Researcher: The target is ribosome-binding factor A from Gammaproteobacteria: MAREFSRSDRVAAEVQRELATTIQMEFRNPKLGFITVNTVRVSRDLDVAKVYVGVMNADESQIEESLKILNKSAPWLRHALSGRVRMRRVPELRFVFDESIERGARLTTLIENLDLPDKKDDADSD

The starting design is a 64-residue minibinder: QIKEIIRIIRELEEIKQALYEDYIKLEKEENGDEAIMTAIYLAIQRIVFTMVELFKELEELLSQ

Where do they meet?

Modeller: Two binder helices lie across the target's strand at I35 to T39, its helical stretches Q16 to M25 and S100 to E112, and loops carrying F34 and M56. All structures and binding effects here are computed predictions, not laboratory measurements. Each step edits the reference, meaning the best design so far, and is compared with it.

Researcher: What does Q45→S/E59→A/L62→F do in the binder's second helix?

Modeller: Predicted affinity is lower. Binder Q45 hydrogen-bonds to the backbone of target I35 and V37, and the shorter serine loses both bonds. Alanine gives up the salt bridge to target R103, while phenylalanine adds target L114 to the leucine's contacts. The polar losses probably outweigh that gain.

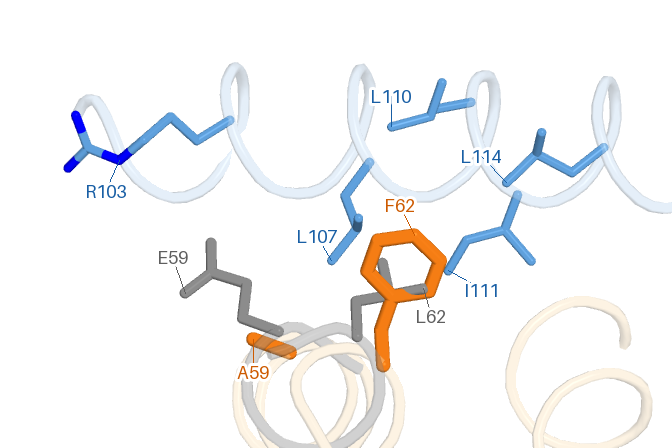
L62→F and E59→A near target R103, L107, I111 and L114, with old side chains gray, new ones orange and target residues blue. In every panel, a dashed line is a polar contact in that particular model; the text goes by what most predictions agree on, which may be fewer bonds.

Researcher: And I2→F/I44→D, one in each helix?

Modeller: It underperforms by a wide margin in silico. Phenylalanine sits more fully against target I111, and binder K3 stops packing against target D118. Aspartate still meets target F34, but a charge against an aromatic face is costly to bury, making it the likelier culprit.

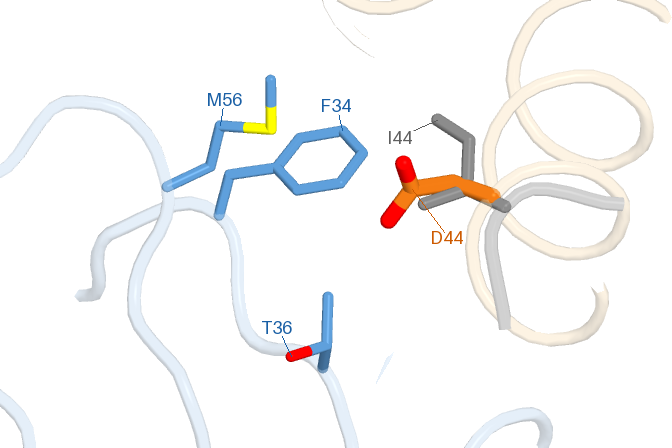
I44→D beside target F34, T36 and M56.

Researcher: What about Y41→I/E59→R in the second helix?

Modeller: Predicted affinity is about the same. Isoleucine loses the tyrosine's hydrogen bond to the backbone of target I35 but reaches target T21 and M25. Arginine removes the salt bridge to target R103. The added packing may offset the lost polar contacts.

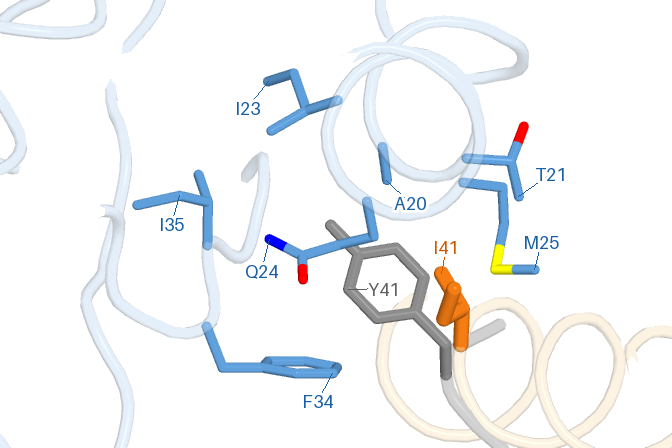
Y41→I among target A20, T21, Q24, M25, F34 and I35.

Researcher: How does Q17→F/E34→A fare, with an edit in each helix?

Modeller: It ties with the reference in silico. Binder Q17 only grazes target M56 and N57, as binder E34 does target R28. Neither replacement holds a contact, so little seems at stake.

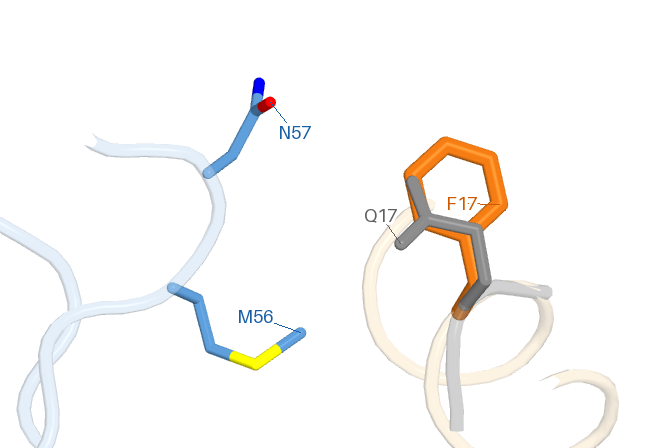
Q17→F near target M56 and N57.

Researcher: And Q45→T/V48→T, midway along the second helix?

Modeller: This step underperforms in silico. Binder T45 lacks the glutamine's backbone hydrogen bonds, and binder T48 only brushes target T36 and N38, where valine packs. Both steps that shorten position 45 lose ground, suggesting that reach matters, though neither isolates it.

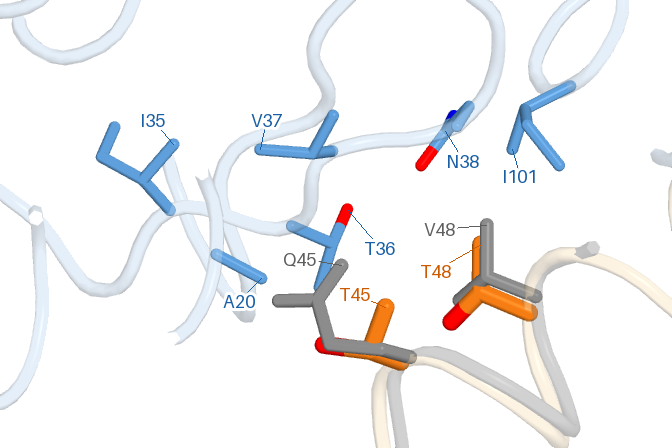
Q45→T and V48→T along target I35, T36, V37 and N38.

Researcher: What comes of I44→V/V52→L in that same helix?

Modeller: Predicted affinity is higher, and this becomes the reference. Binder V44 keeps a nonpolar contact with target F34. The longer leucine at 52 retains target I101 and also reaches target N38 and S100, plausibly filling space between strand and helix.

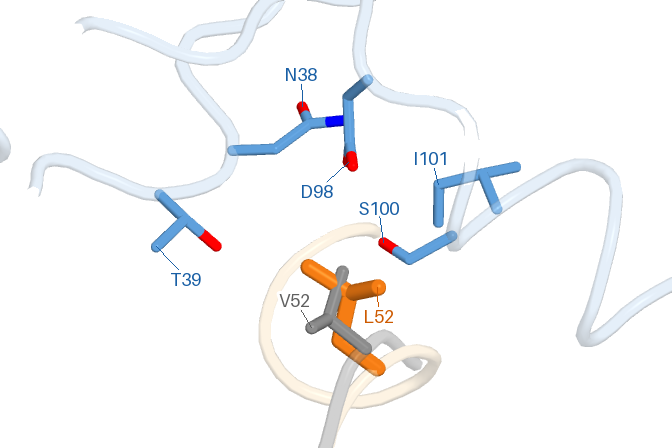
V52→L beside target N38, S100 and I101.

Researcher: From there, what about I2→L/L52→I/L58→K, spanning both helices?

Modeller: The result is lower predicted affinity. Isoleucine, branched closer to the backbone, loses target S100. Lysine trades nonpolar contact with target I111 for hydrogen bonds to target T108 and the G104 backbone, while binder position 2 stays marginal. Either packing loss could be responsible.

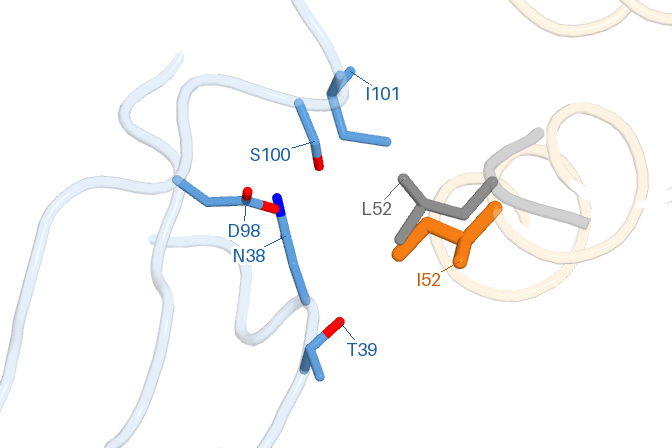
L52→I beside target N38, S100 and I101.

Researcher: And K3→P/E34→R/F49→W, at the binder's N-terminus and along its second helix?

Modeller: It outperforms the reference in silico, and all three edits carry forward. Where phenylalanine only skims target Q16, tryptophan lies against target Q16 and N38 and hydrogen-bonds to the backbone of target V37 and N38. Its larger ring and NH group may explain the gain. Arginine bonds to the backbone of target Q24 but replaces a salt bridge to target R28 with a like-charge pairing. Proline makes no lasting contact.

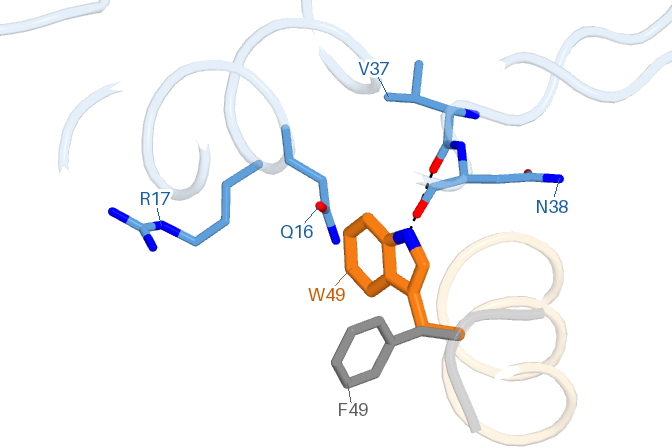
F49→W among target Q16, R17, V37 and N38.

Researcher: What does M37→S/L58→N/L62→F do to the second helix?

Modeller: Predicted affinity hardly moves. Asparagine abandons target L107 and I111, phenylalanine meets target L107 and T108, and serine remains at the fringe of target Q24. New packing elsewhere, including binder V48 against target I101, may compensate.

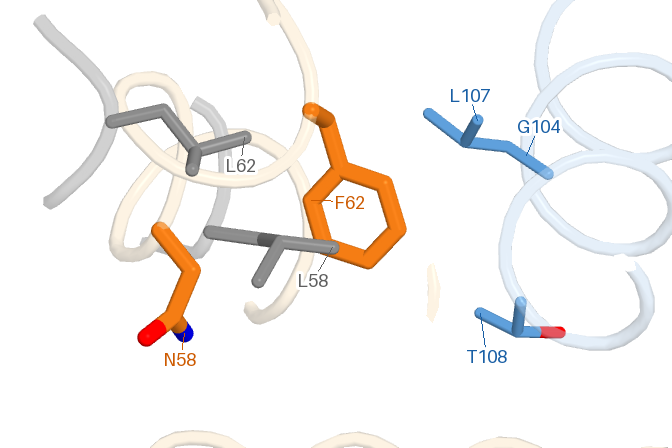
L62→F and L58→N near target G104, L107 and T108, with the old binder overlaid on the new pose.

Researcher: And R34→E/F55→Y, also in that helix?

Modeller: It comes out level in silico. Glutamate loses the bond to target Q24 but removes the like charge near target R28. Tyrosine covers target I101, G104 and A105 just as phenylalanine does. This suggests that the arginine is not essential to the earlier gain.

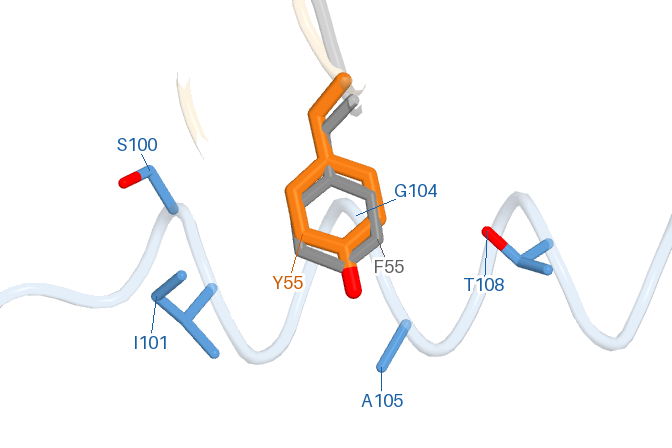
F55→Y over target I101, G104 and A105.

Researcher: How about I2→V/M51→F, one per helix?

Modeller: There is no appreciable change in predicted affinity. Valine, like isoleucine, only grazes target I111, and phenylalanine just reaches target I101, where methionine has no stable contact. Both positions look peripheral.

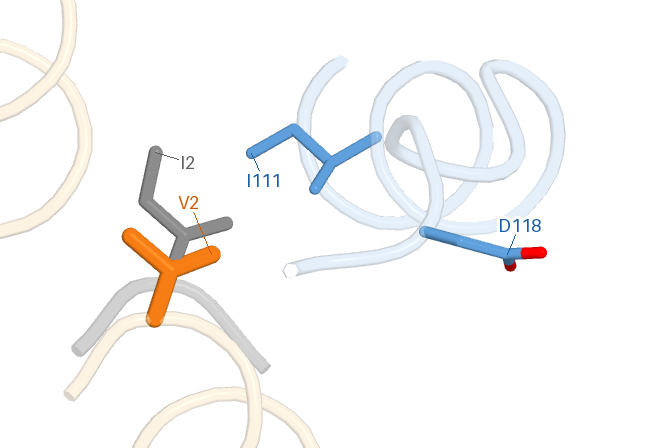
I2→V near target I111 and D118.

Researcher: What happens with T38→N/M51→L in the second helix?

Modeller: Predicted affinity is higher, making this the reference. Binder T38 simply rests against target Q24, whereas the asparagine's amide hydrogen-bonds to it, and the residue also packs against target M25. Leucine adds a light touch on target I101. The new bond is a plausible cause, but the edits are not separated.

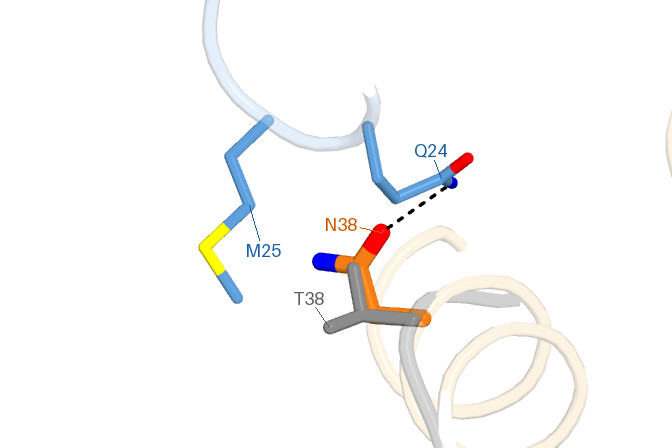
T38→N beside target Q24 and M25.

Researcher: And M37→Q/F55→Y/E57→K along the same helix?

Modeller: It matches the reference in silico. Binder position 37 still just brushes target Q24, tyrosine preserves the ring's contacts, and position 57 engages nothing on the target with either charge.

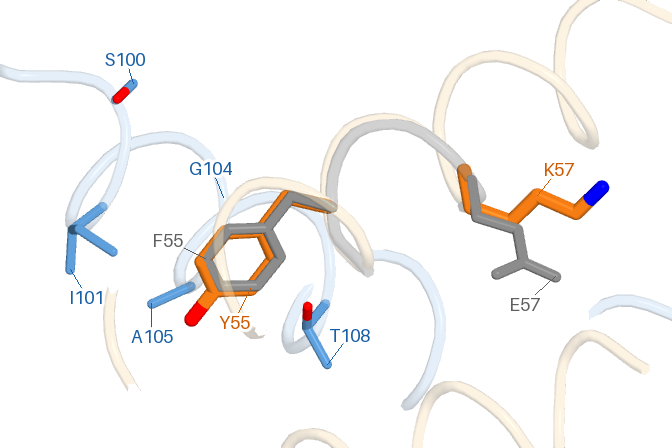
F55→Y and E57→K with target I101, G104 and A105.

Researcher: What about I5→T/K16→M/M37→Q, mostly in the first helix?

Modeller: Predicted affinity holds steady. Methionine lies against target M56 as lysine does, suggesting that this contact relies on the carbon chain more than the charge. Binder position 5 stays off the target and 37 stays marginal.

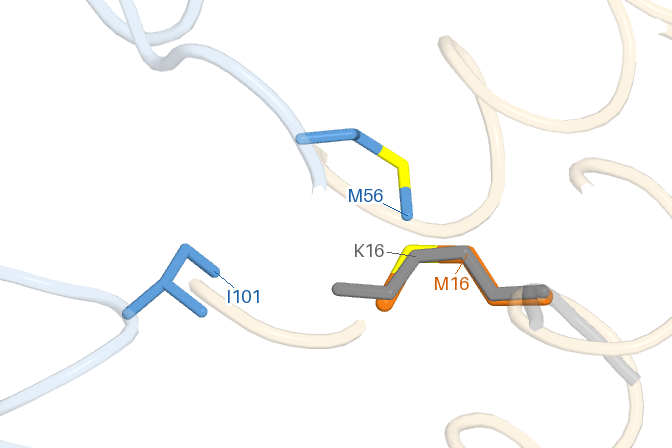
K16→M near target M56 and I101.

Researcher: And E13→Q/I36→L, one in each helix?

Modeller: The two designs perform alike in silico. Binder position 13 skims target A105 whether charged or neutral, and neither side chain at 36 has a consistent target partner.

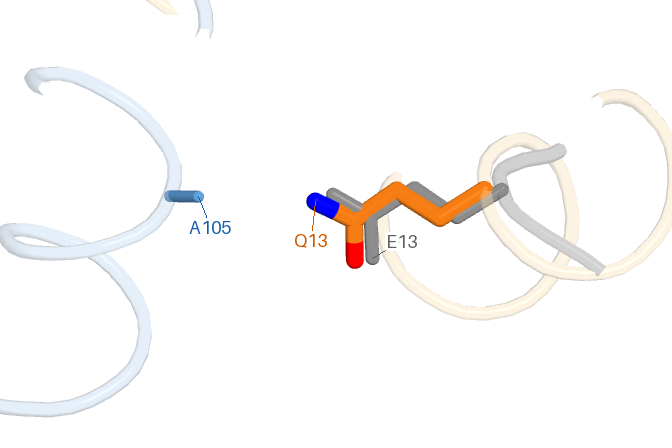
E13→Q near target A105.

Researcher: What does pairing K16→M/F55→Y across the helices give?

Modeller: Predicted affinity is essentially unchanged. Methionine keeps target M56, and tyrosine keeps target I101, G104 and A105. Binder Q17 gains a hydrogen bond to target N57 without evident benefit.

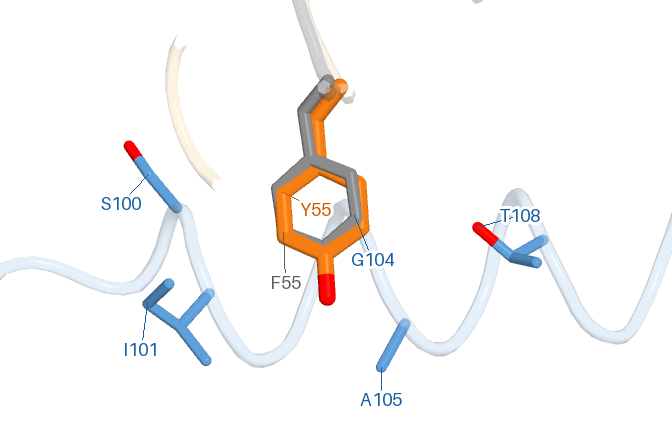
F55→Y against target I101, G104 and A105.

Researcher: Which design is best overall?

Modeller: The one carrying K3→P/E34→R/T38→N/I44→V/F49→W/M51→L/V52→L. It far outperforms the start in silico, and its interface is confidently predicted: QIPEIIRIIRELEEIKQALYEDYIKLEKEENGDRAIMNAIYLAVQRIVWTLLELFKELEELLSQ

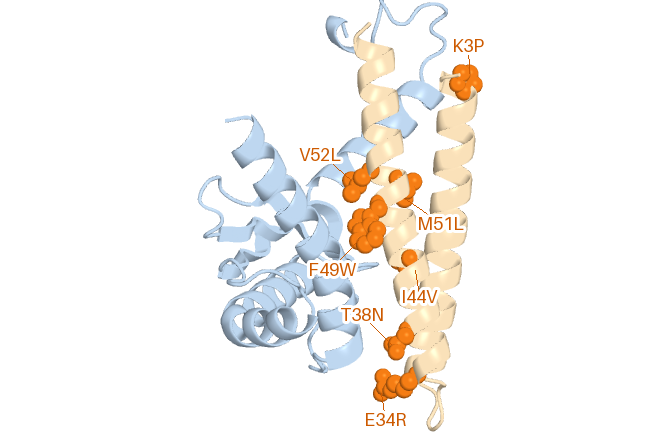
The final complex, with the target pale blue, the binder pale orange and side chains that differ from the start as orange spheres.

Researcher: So what does this target want from a binder?

Modeller: The predictions favor a second helix combining nonpolar packing with hydrogen bonds to the target's strand. Binder Q45 and W49 reach the backbone of target V37, and binder Y41 that of target I35, though isoleucine is tolerated at 41. They also favor an aliphatic residue at 44 against target F34, leucine at 52 and an aromatic ring at 55 against target I101, and asparagine at 38 for target Q24.

Around that core, binder L58 and L62 cover target L107 and I111. On the first helix, binder I6 meets target I111, binder R10 pairs with target E112, and binder Y20 and Y23 lie against target F34.

Since the edits come in groups, individual roles remain inferences. The predictions argue against a negative charge at binder position 44, short polar side chains at 45 and 48, and combining isoleucine at 52 with lysine at 58.